The binder covers a largely hydrophobic surface of an SDR family NAD(P)-dependent oxidoreductase from Spongiibacter, where two helical stretches flank a β-strand and charged residues line the rim.

Target sequence: MEGAVKPTWAISKSEIERVMAVNFYGVVNGTRLFLPQLFANGEGAVINVSSVFGLIGTPSNSDYCASKFAVRGYTEALMVELQDSPVDAYLVHPGGIATNIVKKREGQAFNRKFLTTAPEDIVEVVIRAVLGKRPRIVFGNQAFSIRLASGLLPLKLRNWILWRKMRDVLDGAHYPS

Starting design, a 77-residue minibinder: MPDEVTPEQVERVISRLRRAVRSDGEISPEDRRELARFISQTGNIFHLLDILLRLSKGDYRLAIKILAKLIRAMFDQ

Backbone model:
């Protein structure tokens, strides 16, 4: 589910609650449903989808980023819990901005940005990471750069860079100078 | 609005996926529609990956074929 795309002070409580209910609790519900079956099988993979916005906070996206950071934290905790088990957890960070022309088609697993990538290639990237036991899967435009910056740049520098890159594309009605 | 997925819905999904595996990746229009609806409710097609790998006895090419068809079906709606 897309966020409200507003500064934090303009996002209503009900707007962030809705984004959390869909983006985070959807993952929780799916994990809770499938995990017992994987344990009973004695093998398997839980594959949860976060975002590059689960690696960095960006302006106008505090609701969306909160939900995707929650997915990351939930899944990383699960990875640790599963260390001695035959079941593994995997975390996908797709790149790009989560806006697209078909916003009214709720519940799509992938945004229209998959128009540029064959579905077979997306599925293959995930399968190769699972077979290679690589728990963090970074895919899409700018995703690798954001992954590196989230781990290497001091927070003040990263915040300064993000504001410089994004301020000119933000809605001036919400961010008066 | 998270729709909670029920065990009965999961059993129906497994049955539809089993038919797809047995038909070498051919998916009936009804199964395609209902699988796409399930994916929309959970927001994550990759919940189906482990089920498909188990049903196909590790046939990754068949699993890719089925998941790619479902992604295309969601995209065409």
């Amino acid at each position: 589910m897309e966020g409200a795309v507003k500064p934090t002070w303009a996002i209503s409580k009900s707007e962030i609650e809705r984004v959390m209910a869909v983006n985070f609790y959807g993952v929780v519900n799916g994990t809770r449903l499938f995990l017992p079956q994987l344990f009973a099988n004695g093998e398997g993979a839980v594959i949860n989808v976060s975002s590059v916005f689960g690696l960095i906070g960006t302006p106008s996206n505090s609701d969306y980023c909160a939900s995707k950071f929650a997915v990351r934290g939930y899944t990383e905790a699960l990875m640790v819990e599963l260390q001695d088990s035959p079941v593994d957890a995997y975390l996908v960070h797709p790149g790009g901005i989560a806006t697209n022309i078909v916003k009214k088609r709720e519940g799509q697993a992938f945004n229209r940005k998959f128009l540029t990538t064959a579905p077979e290639d997306i599925v293959e990237v995930v399968i190769r990471a699972v077979l290679g036991k690589r728990p963090r899967i970074v895919f899409g435009n700018q995703a690798f750069s954001i992954r590196l910056a989230s781990g290497l740049l001091p927070l003040k520098l990263r915040n300064w860079i993000l504001w410089r890159k994004m301020r000119d594309v933000l809605d001036g009605a919400h961010y008066p100078s | 609005m998270p729709d909670e997925v029920t065990p009965e819905q999961v059993e129906r999904v497994i049955s539809r996926l089993r038919r797809a595996v047995r038909s070498d990746g051919e998916i009936s229009p009804e199964d395609r529609r209902e699988l796409a609806r399930f994916i929309s409710q959970t927001g994550n097609i990759f919940h189906l990956l482990d089920i498909l790998l188990r049903l196909s006895k590790g046939d990754y090419r068949l699993a890719i074929k089925i998941l790619a068809k479902l992604i295309r079906a969601m995209f065409d709606q």

All structures and binding effects here are predicted by computer, not measured. Each variant is built from and compared with the reference, the best design so far. Residues belong to the binder unless marked as the target's.

## Variant 1: Met1→Ala/Val5→Ala/Arg72→Asn/Phe75→Val

Met1 has no stable partner, and Val5 rests on target Leu33. In helix 4, Arg72 meets target Pro119 and forms a salt bridge with target Glu120, while Phe75 contacts target Leu115. If these substitutions are made, the binder is predicted to bind about equally well, and the reference stays.

Ala1, Ala5 and Asn72 only graze the target, while Val75 still reaches target Leu115. The lost salt bridge appears dispensable here.

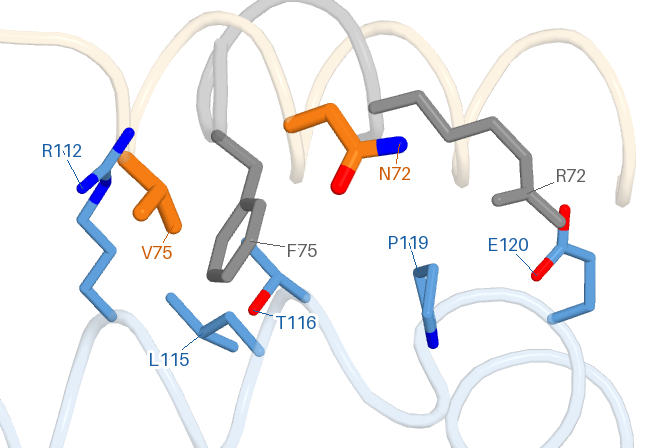
Phe75→Val and Arg72→Asn near target Leu115, Pro119 and Glu120, with old side chains gray, new ones orange and target residues blue. The close-ups each come from a single predicted structure, whose polar contacts are dashed; the description keeps to bonds found in a majority of the models.

## Variant 2: Gly43→Ser/Leu67→Met

Gly43, in the loop before helix 3, makes no lasting contact, and Leu67 in helix 4 lies against target Val123. Predicted binding after both substitutions is better than that of the reference, so they are carried forward.

Ser43 hydrogen-bonds to the backbone of target Val22 and touches target Gly26, while Met67 keeps leucine's partner. Asp50 gains a hydrogen bond to the backbone of target Ala45. The serine hydroxyl may anchor the loop, though neither substitution is tested alone.

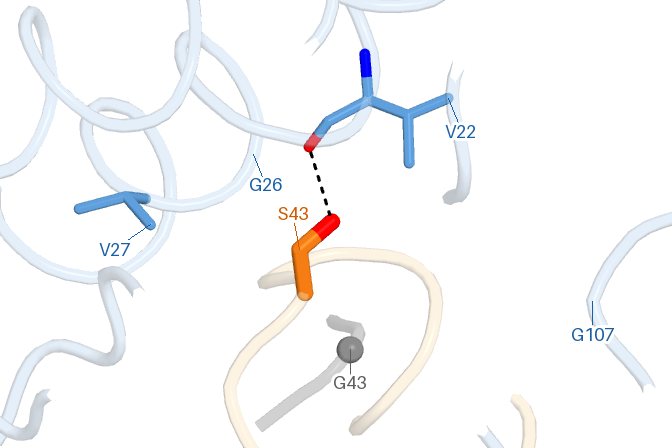
Gly43→Ser beside target Val22, Gly26 and Val27.

## Variant 3: Phe46→Arg/Leu53→Ser

In helix 3, Phe46 sits among target Ile47, Val49 and Val126, and Leu53 touches target Ile127. Basically, this pair pushes predicted binding steeply downward and is discarded.

No reliable bound arrangement emerges. Burying a charge among hydrophobic residues is probably costly, as may be trading leucine for a small polar side chain.

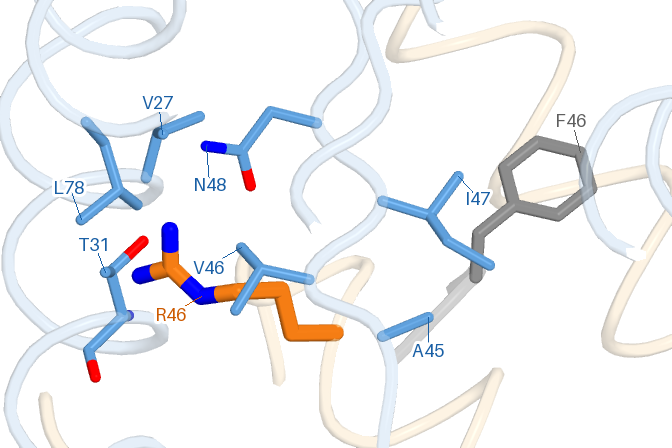
Phe46→Arg, overlaid on the earlier pose, near target Val46, Ile47 and Asn48.

## Variant 4: Ile64→Arg

Ile64 in helix 4 lies against target Glu120, Val123, Glu124 and Ile127. The arginine variant is one to drop: it is predicted to bind far worse.

Its placement on the target is uncertain. The nearby glutamates could pair with arginine, but the site seems to need compact hydrophobic packing more.

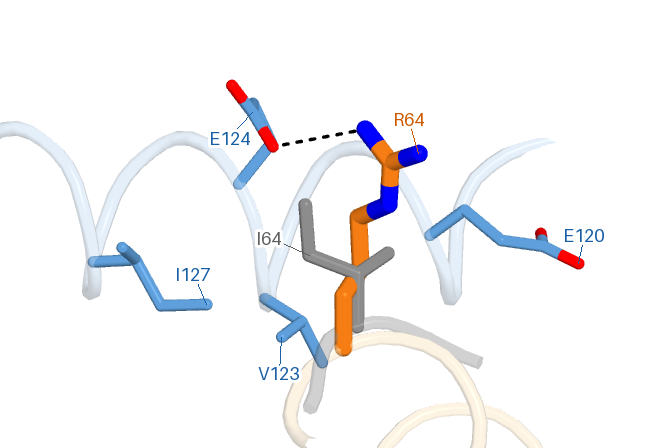
Ile64→Arg among target Glu120, Val123, Glu124 and Ile127.

## Variant 5: Asn44→Asp

Loop residue Asn44 hydrogen-bonds to target Asn48 and the backbone of target Ile47. With aspartate, predicted affinity sinks far below that of the reference, which stays.

No dependable complex is modelled. Aspartate adds a charge and lacks the amide's hydrogen-bond donor, which may matter for how this particular design meets the strand.

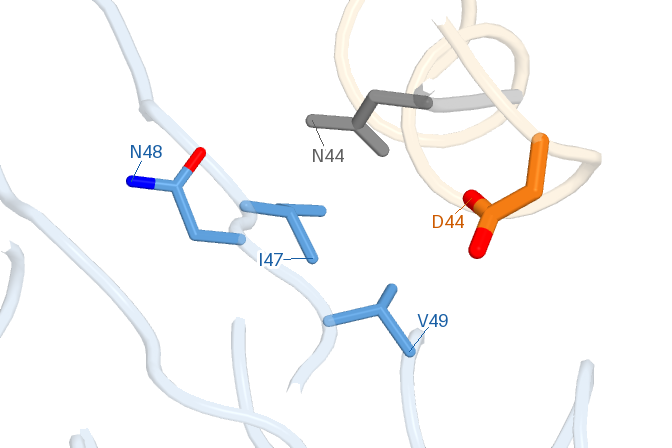
Asn44→Asp beside target Ile47, Asn48 and Val49.

## Variant 6: Val10→Lys

Val10 in helix 1 touches target Phe34. With lysine there, computed binding improves, and this variant becomes the reference.

Lys10 spans target Leu33 and Phe34, probably using the long hydrocarbon stem beneath its charge. The N-terminal loop also engages: Pro2 meets target Tyr25, the Asp3 backbone hydrogen-bonds to target Asn29, and Glu4 forms a salt bridge with target Arg32.

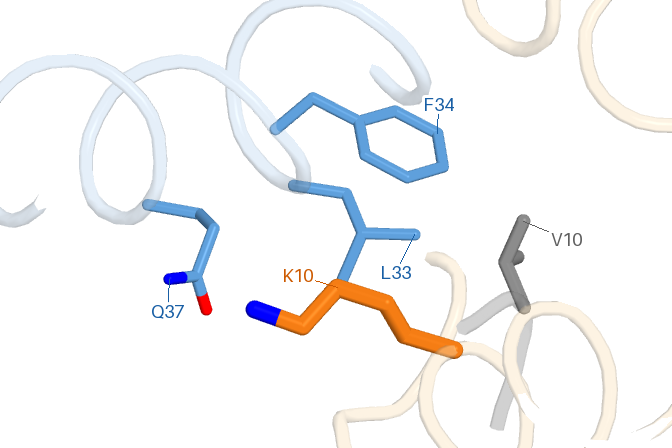
Val10→Lys near target Leu33, Phe34 and Gln37, with the old binder overlaid on the new pose.

## Variant 7: Thr42→Ser/Phe46→Tyr

Thr42 in helix 2 touches target Gly30 and shares a backbone hydrogen bond with target Val27. Phe46 nestles among target Ile47, Val49, Ile122, Val123 and Val126. If both are replaced, the binder is expected to bind far worse, so neither change is kept.

Ser42 loses the hydrogen bond, and Tyr46 loses target Ile122 and Val123. A hydroxyl may fit this nonpolar pocket poorly, but removing threonine's methyl group could also contribute.

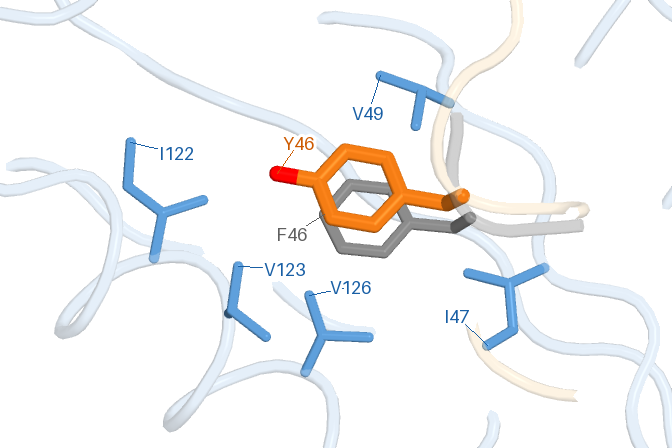
Phe46→Tyr among target Ile47, Val49, Ile122, Val123 and Val126.

## Variant 8: Pro2→Val/Lys10→Arg/Gln41→Ser/Ser43→Tyr

Pro2 contacts target Ala21 and Tyr25, and Lys10 covers target Leu33 and Phe34. Gln41 skims target Gly26, while Ser43 hydrogen-bonds to target Val22. Modelled binding after these substitutions is worse than that of the reference, which stands.

Arg10 keeps both partners and adds a hydrogen bond, but Val2 loses target Tyr25 and Ser41 has no stable contact. Bulky Tyr43 merely brushes the surface, and its missing hydrogen bond is one plausible cost.

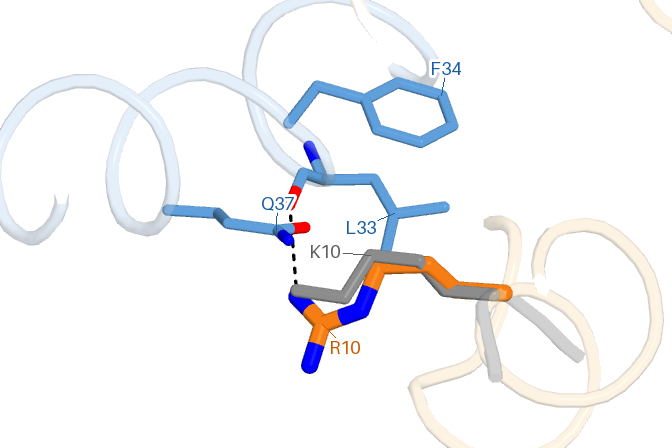
Lys10→Arg near target Leu33, Phe34 and Gln37.

## Variant 9: His47→Asn/Met67→Gln/Ala68→Ser/Ile71→Leu

His47 in helix 3 contacts target Gly30 and Phe34 and hydrogen-bonds to target Asn48. The other three, in helix 4, cover target Pro119, Glu120 and Val123. In short, the set drives predicted binding sharply downward and is rejected.

The binder cannot be placed with confidence. Making the contact face of helix 4 more polar may be responsible, as may losing the histidine ring.

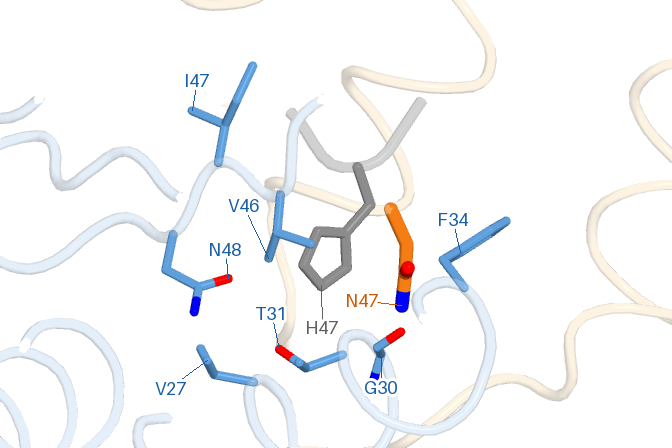
His47→Asn, overlaid on the earlier pose, near target Gly30, Phe34 and Asn48.

## Variant 10: Val5→Tyr/Ile45→Val

Val5 in the N-terminal loop rests on target Leu33, while Ile45 in helix 3 has no consistent target contact. This variant is a keeper: predicted to bind far better, it becomes the reference.

Tyr5 reaches target Asn29 and Leu33, while Val45 stays unengaged. His47 gains a hydrogen bond to target Thr31, Leu48 meets target Phe34, and Asp50 meets target Leu38. The broad tyrosine ring plausibly helps, though an indirect effect of Val45 is possible.

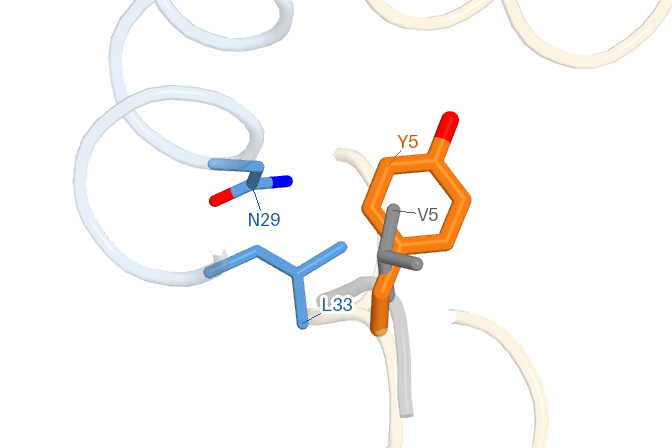
Val5→Tyr beside target Asn29 and Leu33.

## Variant 11: Asn44→Asp/Ile64→Arg

Asn44 hydrogen-bonds to target Ile47 and Asn48, and Ile64 fits against the target helix around Val123 and Ile127. The double variant's computed affinity falls far below that of the reference, and it is set aside.

No convincing pose appears. Each substitution was unfavorable alone, and neither their pairing nor the newer reference rescues them.

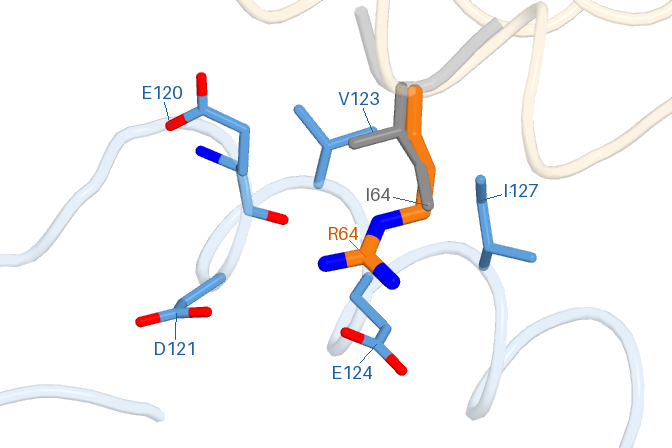
Ile64→Arg, overlaid on the earlier pose, near target Glu120, Val123, Glu124 and Ile127.

## Variant 12: Tyr5→Ala/Ser40→Asp/Leu48→Met/Leu49→Met

Tyr5 covers target Asn29 and Leu33, and Ser40 in helix 2 grazes target Val22. In helix 3, Leu48 touches target Phe34, and Leu49 bridges target Ile47 and Ile127. With all four replaced, predicted binding deteriorates greatly, so the reference holds.

The bound geometry is unresolved. Losing the ring, adding a charge and introducing flexible methionines could each contribute.

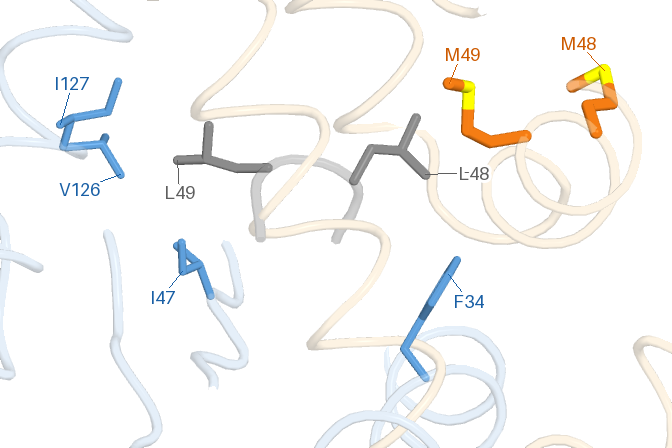
Leu49→Met and Leu48→Met, overlaid on the earlier pose, near target Phe34, Ile47, Val126 and Ile127.

## Variant 13: His47→Val/Ile71→Val

His47 contacts target Val27, Gly30 and Phe34 and hydrogen-bonds to target Thr31 and Asn48. Ile71 rests on target Pro119. If both become valine, the binder is predicted to bind worse, and the pair is not kept.

Val71 retains its partner. Val47 still touches target Gly30 and Phe34 but cannot form side-chain hydrogen bonds, a likely part of the cost.

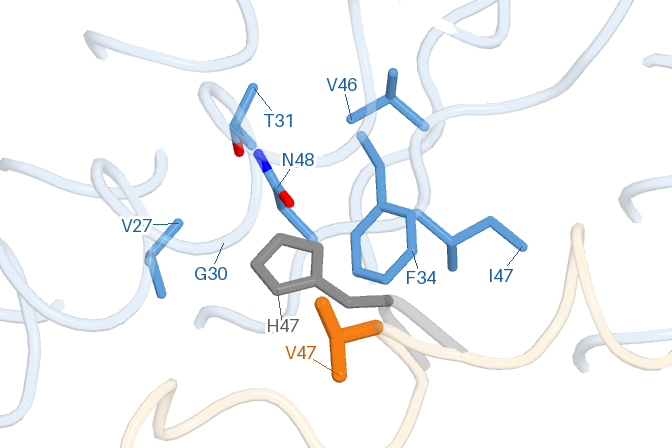
His47→Val among target Val27, Gly30, Thr31, Phe34 and Asn48.

## Variant 14: Tyr5→Glu/Leu48→Phe

Tyr5 lies across target Asn29 and Leu33, and Leu48 meets target Phe34. Expected binding after these substitutions is worse than that of the reference, which is retained.

Phe48 keeps the same partner, but Glu5 disengages, and the backbones of Pro2 and Asp3 lose hydrogen bonds to target Asn29. This suggests that the tyrosine helps hold the N-terminal loop down.

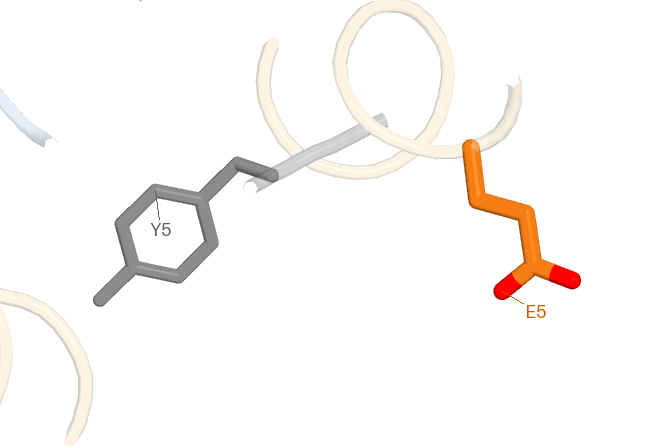
Tyr5→Glu, with the old binder overlaid on the new pose and no target residue near enough to draw.

## Variant 15: Phe46→His/Asp50→Pro

Phe46 fills its hydrophobic pocket, while Asp50 touches target Leu38 and Gly44 and hydrogen-bonds to the backbone of target Ala45. Basically, these substitutions send modelled binding far downward and are dropped.

No trustworthy pose remains. Histidine may be too polar for the pocket, while proline removes the hydrogen-bonding side chain and could distort helix 3.

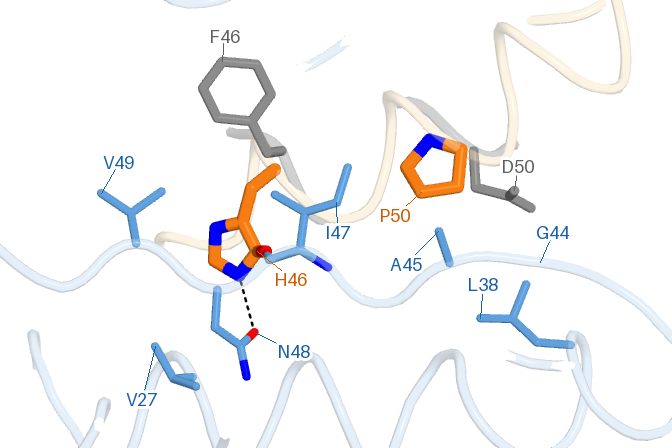
Phe46→His and Asp50→Pro near target Leu38, Gly44, Ala45, Ile47 and Val49.

## Variant 16: Met1→Ser/Asp3→Glu/Asn44→Asp/Ile51→Pro

Met1 rests on target Tyr25, and the Asp3 backbone hydrogen-bonds to target Asn29. Asn44 bonds to target Ile47 and Asn48, and Ile51 in helix 3 touches target Phe34. This variant is one to keep: it is predicted to bind better and becomes the reference.

Asp44 lies against target Asn48 and Val49, hydrogen-bonding to the latter's backbone. Pro51 retains target Phe34, while Ser1 and Glu3 make only glancing contact. Tyr5 loses target Asn29, and His47 its bond to target Thr31. Aspartate fared badly in variants 5 and 11, so its companions, perhaps Pro51, may reposition it. The contacts alone do not explain the gain.

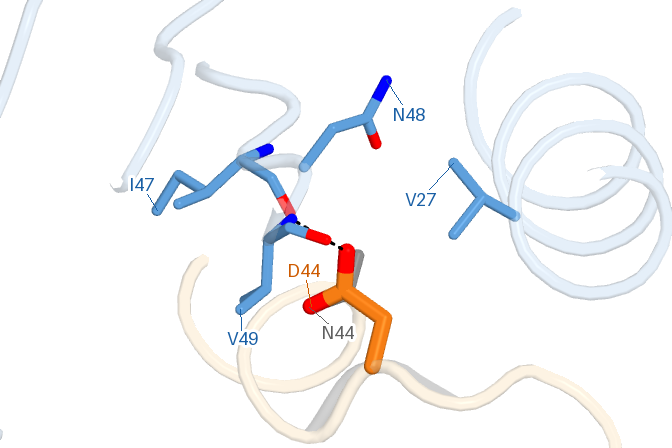
Asn44→Asp near target Val27, Ile47, Asn48 and Val49.

## Final design

Variant 16 is the best overall, with predicted binding far better than the start. It carries Met1→Ser/Asp3→Glu/Val5→Tyr/Val10→Lys/Gly43→Ser/Asn44→Asp/Ile45→Val/Ile51→Pro/Leu67→Met.

Final sequence: SPEEYTPEQKERVISRLRRAVRSDGEISPEDRRELARFISQTSDVFHLLDPLLRLSKGDYRLAIKIMAKLIRAMFDQ

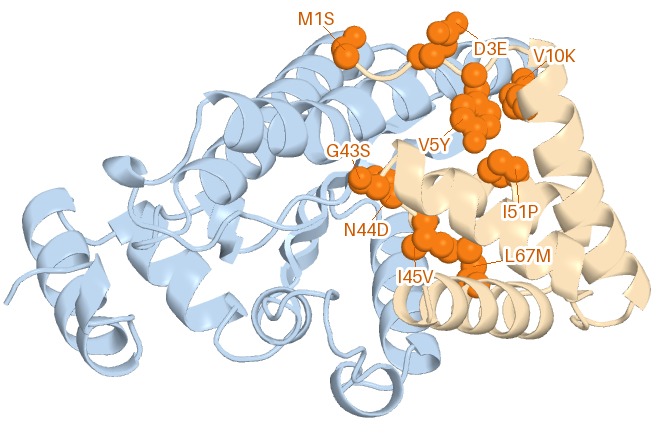
The final complex, with the target pale blue, the binder pale orange and side chains that differ from the start as orange spheres.

The predictions favor a hydrophobic center: phenylalanine at binder position 46, between the target's strand and helix, and isoleucine at 64 against target Val123 and Ile127, supported by nonpolar residues at 49, 67, 68 and 71. Around target Leu33 and Phe34, they favor side chains with reach, namely lysine at 10 and probably tyrosine at 5.

They also favor hydrogen bonds from a small serine at 43, histidine at 47 and aspartate at 50, though this evidence comes from combined substitutions. Position 44 depends on context, with aspartate favored only alongside the other changes of variant 16. The predictions argue against arginine at 64 and, less directly, against polar or charged groups at 46, bulk at 43, losing the ring at 5 and polar replacements at 67 and 68.